# Editing a nanobody against the HigA antidote protein

The target is a bacterial addiction module antidote protein of the HigA family.

Target sequence: MEKLRNITPGEILLEEFLIPLEISQYRLSKDLEIPQTRVSEIIKGNRRISADTAVRLSAYFGNSAKFWLGLQDDYDIENEMSEKSNEVKRIIRIRKVKEKIKTANDEIF

Starting nanobody, numbered sequentially rather than by an antibody scheme: QLQLVESGGGLVQAGGSMRLSCAASRNIGDDLMGWHRQAPGKQRELVAKILFKIARYADSVKGRFTISRDNTKNTVYLQMNSLKVEDTAVYYCAAYDFDTSEDYWGQGTQVTVSS

A model of the two together, with the target as the first chain:
């Protein structure tokens, strides 16, 4: 079984769009009217998809801009949850303590 | 609107195998599909997700679980091998619709792994 990494927007763009449609990164950059380096950095996972790029990809491939932005959001949130698990746990504990205080106050009245 | 119905859960001995199915009420080819699980007293956690042919797994299940899909049947599967007691949880099928930014969840199916 191959090791599986986080699904990146660039991975989807390359593997599920460019390769099957036989579109080069160069051709995509020219057709989208954006720098080739933007395309290559997105594919490498070194640049996030902006709204501008999402609209251009949507126009080109016929899917929604929200597809591209949602894919980027999913990737970003997943990375943040992995990196900040202890911080998230502390915030959850704060919420649970506040919930206990509210319940105790309701029971007194 | 999308409805998800899980099936295939139950009781299984440690080391055993089980396959979960998630039937969707419409075409899910463009949706991010996933399996989550929630053990008693724990937060719900992502187990596996798949978009098109690309899948990702939680570290705790890599090499043991496989997510797959059959778009002709609008169904997503979770093949679970080498099951451990800590895999005991309610398993939920989930879908994210990028066009509407909507999450959809099934009702869940119980998986219990006994030693």
């Amino acid at each position: 079984m191959e090791k599986l990494r986080n699904i990146t927007p660039g991975e989807i763009l390359l593997e599920e769009f460019l390769i099957p449609l036989e579109i080069s990164q160069y051709r995509l950059s020219k057709d989208l009217e954006i720098p080739q380096t933007r395309v290559s950095e997105i594919i490498k996972g070194n640049r996030r998809i902006s709204a501008d790029t999402a609209v251009r990809l949507s126009a080109y491939f016929g899917n929604s801009a929200k597809f591209w932005l949602g894919l980027q959001d999913d990737y970003d949130i997943e990375n943040e949850m992995s990196e900040k698990s202890n911080e998230v746990k502390r915030i959850i504990r704060i919420r649970k303590v506040k919930e206990k205080i509210k319940t105790a106050n309701d029971e007194i009245f | 609107q999308l409805q998800l119905v899980e099936s295939g859960g139950g009781l299984v001995q440690a080391g055993g195998s089980m396959r979960l199915s998630c039937a969707a009420s419409r075409n899910i080819g463009d949706d991010l599909m996933g399996w989550h699980r929630q053990a008693p007293g724990k937060q719900r956690e992502l187990v596996a997700k798949i978009l098109f042919k690309i899948a990702r797994y939680a570290d705790s299940v890599k090499g043991r679980f496989t997510i797959s899909r059959d778009n002709t049947k609008n169904t997503v599967y979770l093949q679970m091998n080498s099951l451990k007691v800590e895999d005991t949880a309610v398993y939920y099928c989930a879908a994210y619709d990028f066009d509407t930014s909507e999450d959809y969840w099934g009702q869940g199916t119980q998986v219990t792994v006994s030693s």

Every structure and outcome here is a model's prediction, not an experimental result.

## 1. Positions 32 and 56

The first design changes the binder's L to Y at position 32 (CDR1) and R to G at position 56 (CDR2). It is predicted to perform on par with the starting nanobody, which remains the template, the best design so far.

L32 only grazes target D74, whereas Y32 hydrogen-bonds to it and rests against target I7. G56 gives up most of arginine's contact with target R5 and I7. A gain may offset a loss, or neither edit may matter much.

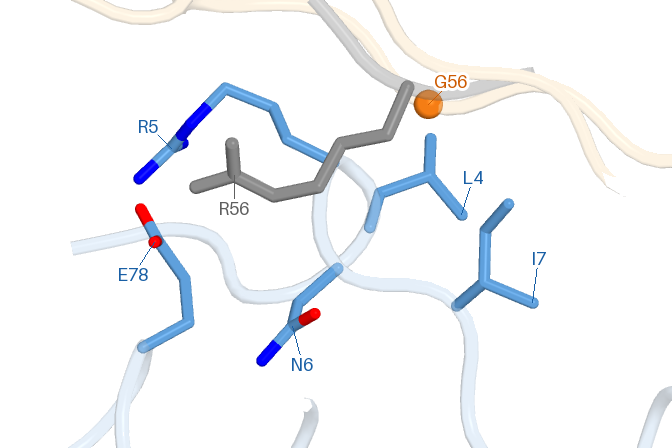
R (gray) to G (orange) at position 56, with target residues including R5 and I7 in blue. The close-ups each come from a single predicted structure, whose polar contacts are dashed; the text goes by what most predictions agree on, which may be fewer bonds.

## 2. Position 30

With D to E at position 30, in CDR1, the predicted interface is likely better than the template's. D30 hardly reaches target F67, while E30 lies against it, plausibly thanks to its extra methylene. Binder K49 also gains contact with target L4, and binder R56 a hydrogen bond to the backbone of target R5. E30 joins the template.

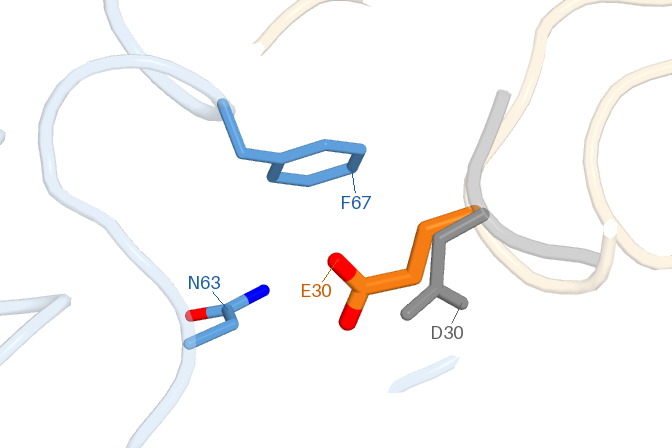
D to E at position 30, with target N63 and F67.

## 3. Positions 49 and 103

The design with K to S at position 49 (CDR2) and D to I at position 103 (CDR3) is expected to lose much of its affinity. K49 touches target L4 and I7, hydrogen-bonds to N6 and forms a salt bridge with E78. Binder D103 has no consistent partner.

The edited binder cannot be placed reliably on the target, and neither edit can be blamed alone. Both are dropped.

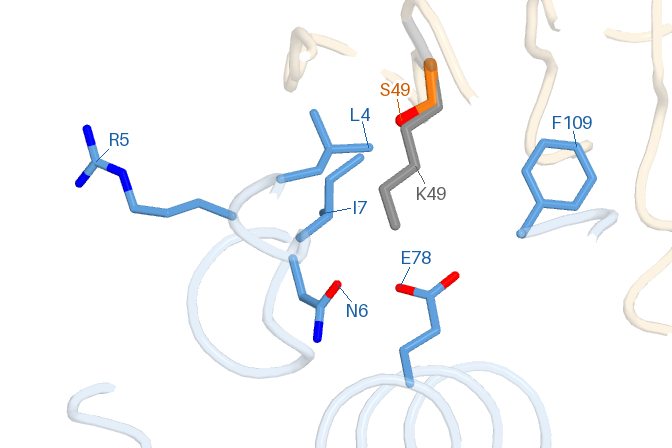
K to S at position 49, overlaid on the template's pose, with target L4, N6, I7 and E78.

## 4. Positions 32 and 53

This design combines L to Y at position 32 with K to R at position 53 (CDR2). Its modelled binding is judged equivalent to the template's.

Y32 sits more closely against target I7 and D74 than leucine does. R53 replaces a backbone hydrogen bond to target E16 with a salt bridge, and bonds to the backbone of target E15. These added contacts bring no net benefit, so the template stands.

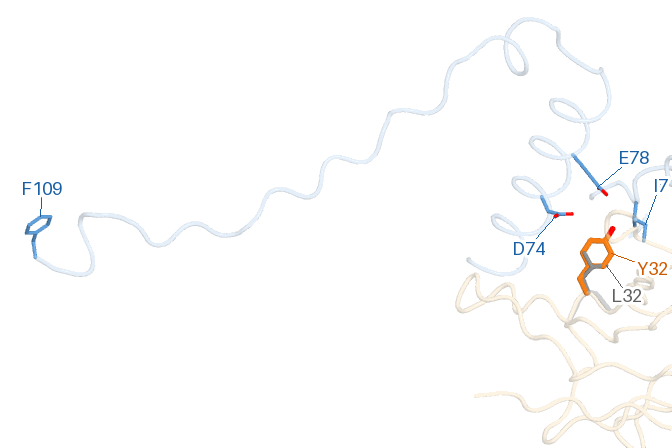
L to Y at position 32, with target I7, D74 and E78.

## 5. Position 56

The binder bearing R to F at position 56 is predicted to stick far worse than the template. The ring lies along target L4 through I7, but cannot make arginine's salt bridge with target E11 or its hydrogen bond to the R5 backbone.

Since glycine is tolerated in design 1, a poorly suited bulky ring may matter alongside the lost polar contacts. R56 stays.

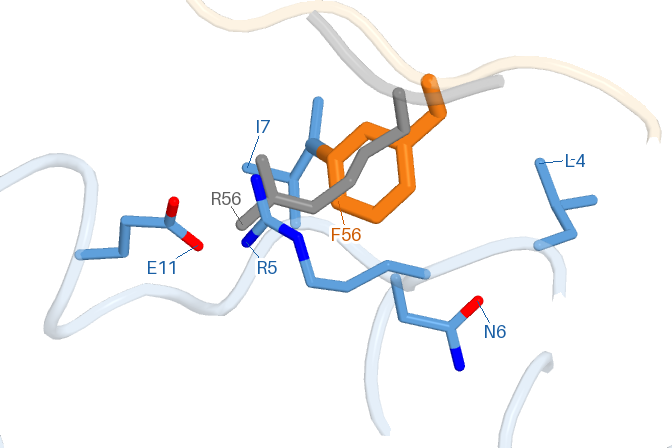
R to F at position 56, with target R5, I7 and E11.

## 6. Position 51

With L to Y at position 51, in CDR2, the design is computed to perform far worse than the template. L51 rests on target I12, a natural hydrophobic pairing. No dependable pose emerges with tyrosine, so we can only infer that its larger, hydroxyl-bearing ring fits badly. L51 is retained.

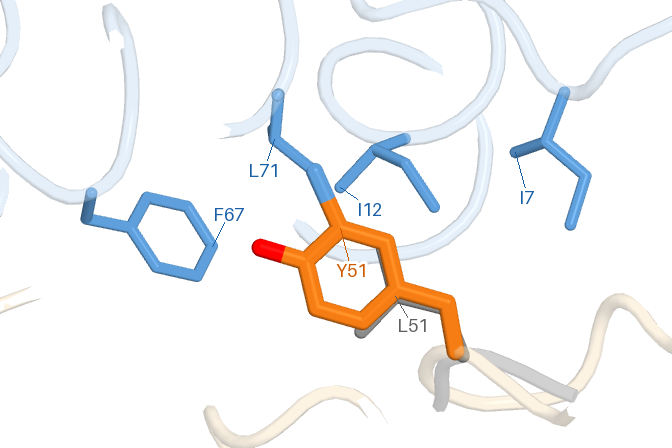
L to Y at position 51, with target I7, I12, F67 and L71.

## 7. Position 96

For Y to W at position 96, in CDR3, the modelled interface is likely as good as the template's. Neither ring holds a steady contact with the target, which may explain the indifference. The template keeps Y96.

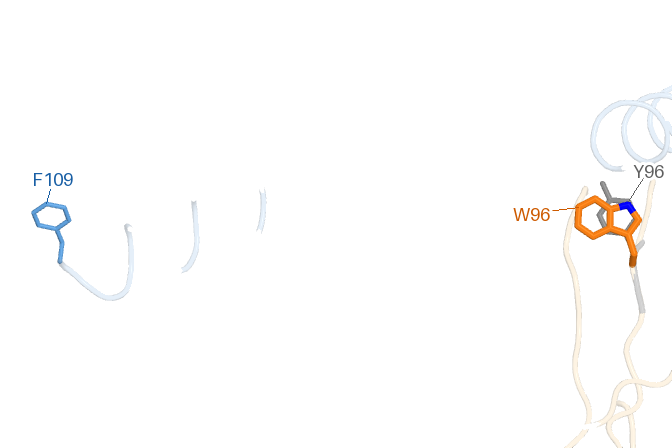
Y to W at position 96, with target F109.

## 8. Position 98

Changing F to I at position 98, in CDR3, is expected to cost affinity. Both side chains touch target F67, G70 and L71, so the partners alone do not explain it. A flat ring may cover the surface over glycine, which lacks a side chain, better than branched isoleucine. F98 remains.

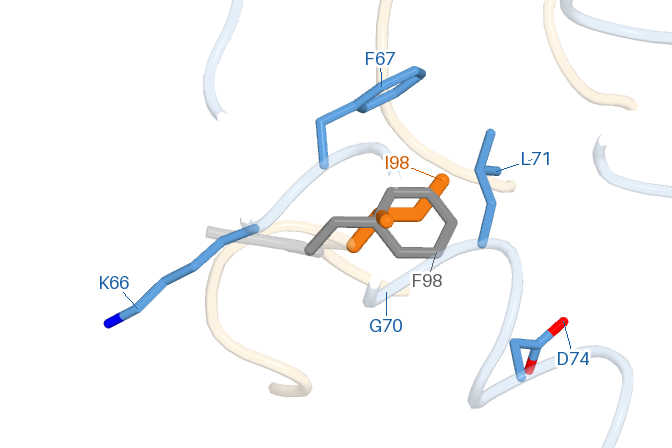
F to I at position 98, with target F67, G70 and L71.

## 9. Position 96

With Y to F at position 96, computed binding is judged equivalent to the template's. F96 gains contact with target D74, while binder R56 loses its hydrogen bond to target R5 and binder D59 its packing against target E2. These shifts may cancel, and the edit is not kept.

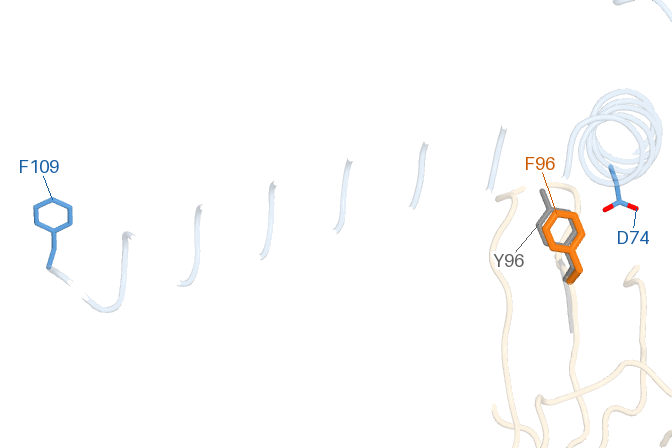
Y to F at position 96, with target D74 and F109.

## 10. Positions 53 and 99

The binder bearing K to G at position 53 and D to E at position 99 (CDR3) is predicted to stick as well as the template.

G53 preserves the hydrogen bond to target E16, which comes from the binder's backbone and needs no side chain. E99 keeps aspartate's hydrogen bond to target S64 and also reaches K66. Neither edit is carried forward.

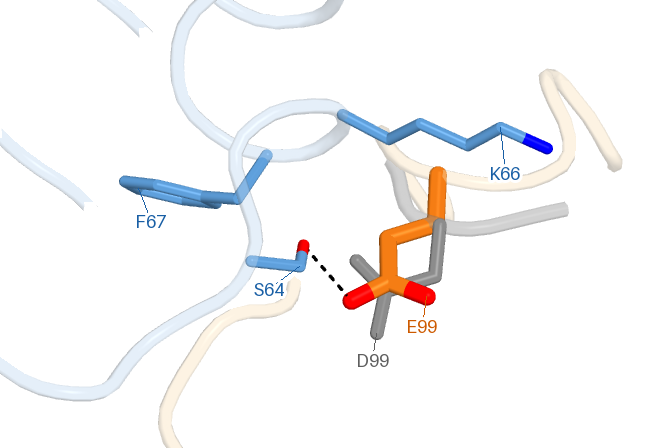
D to E at position 99, with target S64, K66 and F67.

## 11. Position 98

The design with F to L at position 98 performs worse than the template in the prediction. Leucine still meets target F67, G70 and L71, but the binder shifts. Its K49 gains a salt bridge with target D74, while its D59 leaves target E2. Hydrophobicity alone seems insufficient to replace the ring, and F98 stays.

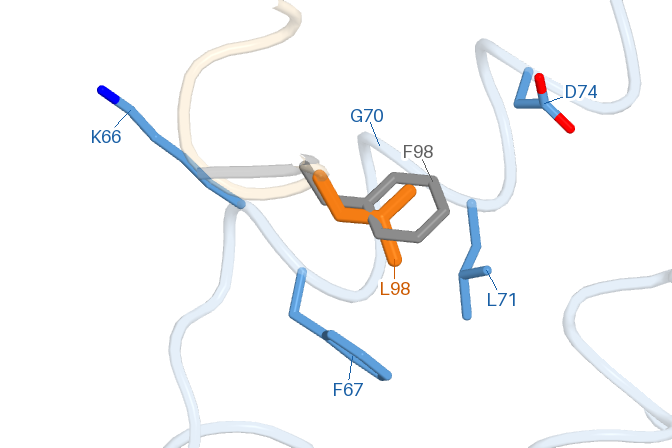
F to L at position 98, with target F67, G70, L71 and D74.

## 12. Position 96

For Y to R at position 96, the predicted interface is likely better than the template's. Where tyrosine has no steady partner, the long, positively charged arginine forms a salt bridge with target D74. This pairing apparently outweighs the contacts that binder L46 and K49 lose with target L4. R96 joins E30 in the template.

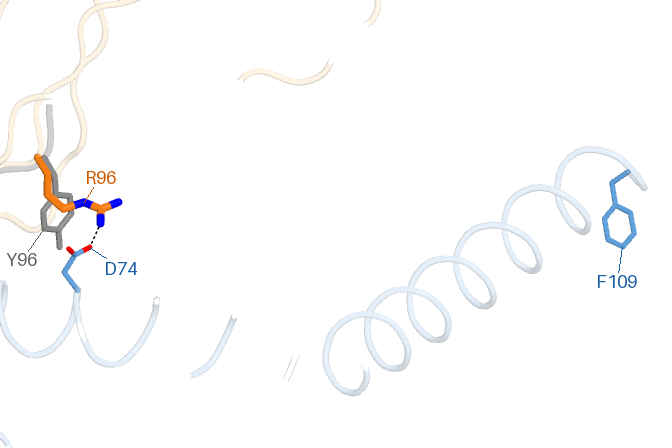
Y to R at position 96, with target D74 and F109.

## 13. Position 99

Changing D to W at position 99 is expected to reduce affinity sharply. Tryptophan leans on target K66 and gives up the hydrogen bond to S64. Binder R96 also loses its salt bridge, and binder E30 and F52 lose contact with target F67 and F17, respectively. The large ring probably disturbs the wider fit, and the edit is discarded.

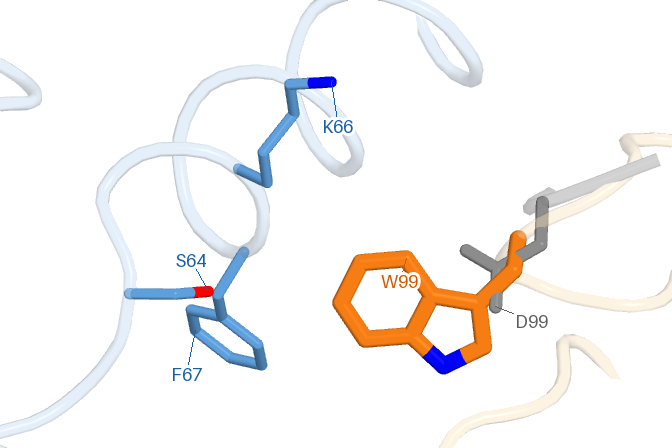
D to W at position 99, the old binder overlaid on the new pose, with target S64, K66 and F67.

## 14. Positions 51 and 96

This design pairs L to Y at position 51 with R to H at position 96. Its modelled binding is judged far worse than the template's.

The edits replace the residues touching target I12 and D74, and the resulting pose is too uncertain to interpret. Histidine, shorter and mostly neutral, is an unlikely substitute in a salt bridge, but design 6 suggests that Y51 alone could account for the loss. The template is unchanged.

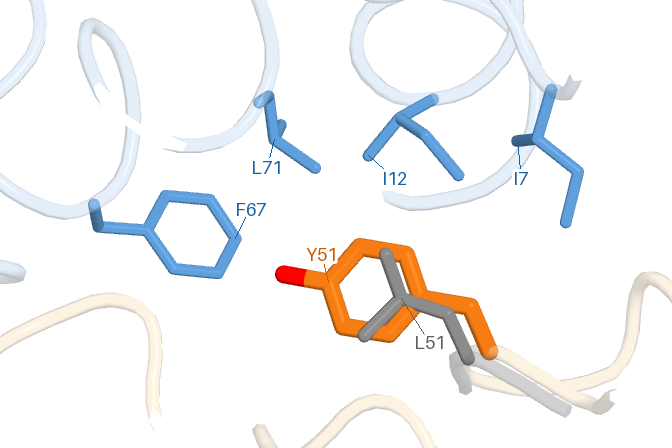
L to Y at position 51, with target I7, I12, F67 and L71.

## 15. Position 98

The binder bearing F to N at position 98 is predicted to stick far worse than the template. Asparagine hydrogen-bonds to the backbone of target F67 and touches G70, but loses the ring's packing against F67, L71 and D74. A small polar group seems a poor trade on this largely hydrophobic patch. F98 is kept.

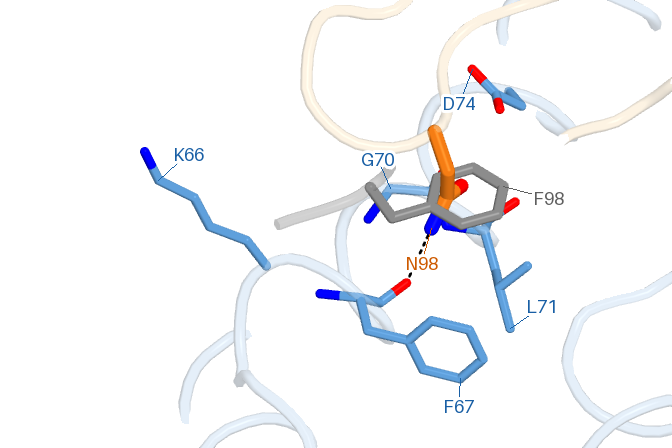
F to N at position 98, with target F67, G70, L71 and D74.

## 16. Positions 99 and 103

With D to T at position 99 and D to S at position 103, the design is computed to perform better than the template. T99 exchanges the hydrogen bond to target S64 for packing against K66 and F67. Binder position 103 has no steady contact before or after.

Threonine's methyl group may suit the neighbouring ring, and shedding negative charge may help against an acid-rich site. The edits' effects cannot be separated, and both enter the template.

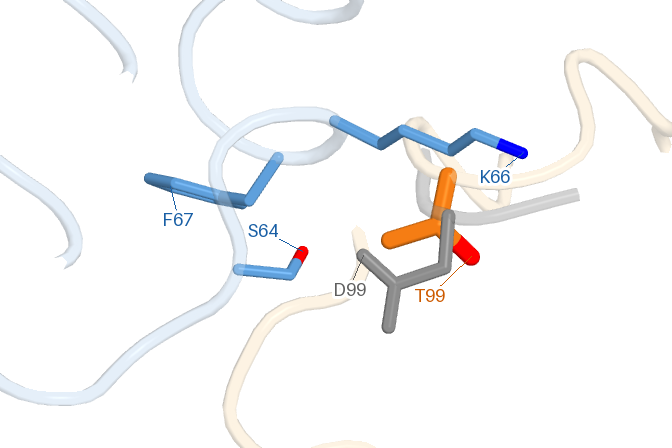
D to T at position 99, with target S64, K66 and F67.

## 17. Position 49

For K to T at position 49, the predicted interface is likely equal to the template's. Here K49 touches target L4 and I7, without its earlier salt bridge. T49 loses I7 but hydrogen-bonds to the L4 backbone, while other contacts come and go. Lysine's charge appears dispensable in this setting, though the template keeps K49.

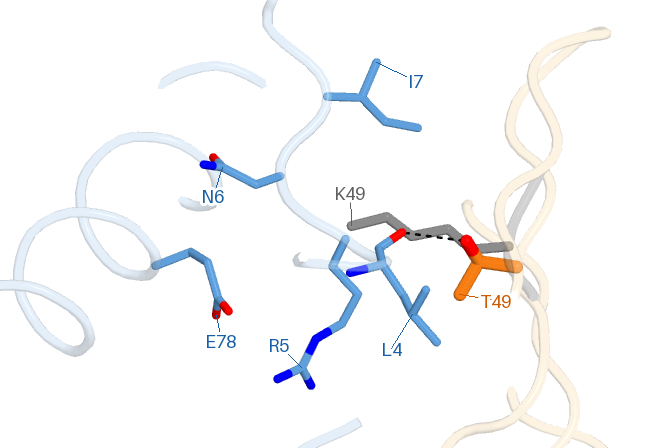
K to T at position 49, with target L4, I7 and E78.

## The final design and what the target wants

Design 16 is the best overall and is predicted to bind far better than the start. It carries D to E at position 30, Y to R at position 96, D to T at position 99 and D to S at position 103.

Final sequence: QLQLVESGGGLVQAGGSMRLSCAASRNIGEDLMGWHRQAPGKQRELVAKILFKIARYADSVKGRFTISRDNTKNTVYLQMNSLKVEDTAVYYCAARDFTTSESYWGQGTQVTVSS

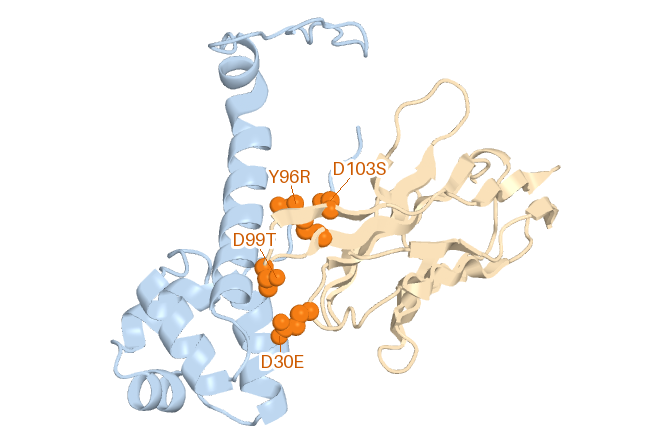
The final complex, with the target pale blue, the binder pale orange and side chains that differ from the start as orange spheres.

The predictions favor a hydrophobic centre, with the binder's aromatic F98 over target F67, G70 and L71, and its L51 against target I12. Binder F52 and I54 extend this packing, though neither is tested by an edit.

Around that centre, they favor side chains with reach: binder E30 against target F67, binder R96 paired with target D74, and binder R56 with target E11 and the R5 backbone. A compact threonine at binder position 99 is favored together with serine at 103. Binder positions 32 and 53 appear tolerant, and 49 accepts threonine.

The predictions argue against tyrosine at binder position 51, phenylalanine at 56, tryptophan at 99, and serine at 49 combined with isoleucine at 103. They also favor keeping the ring at 98, where aliphatic replacements fare worse and a small polar one far worse.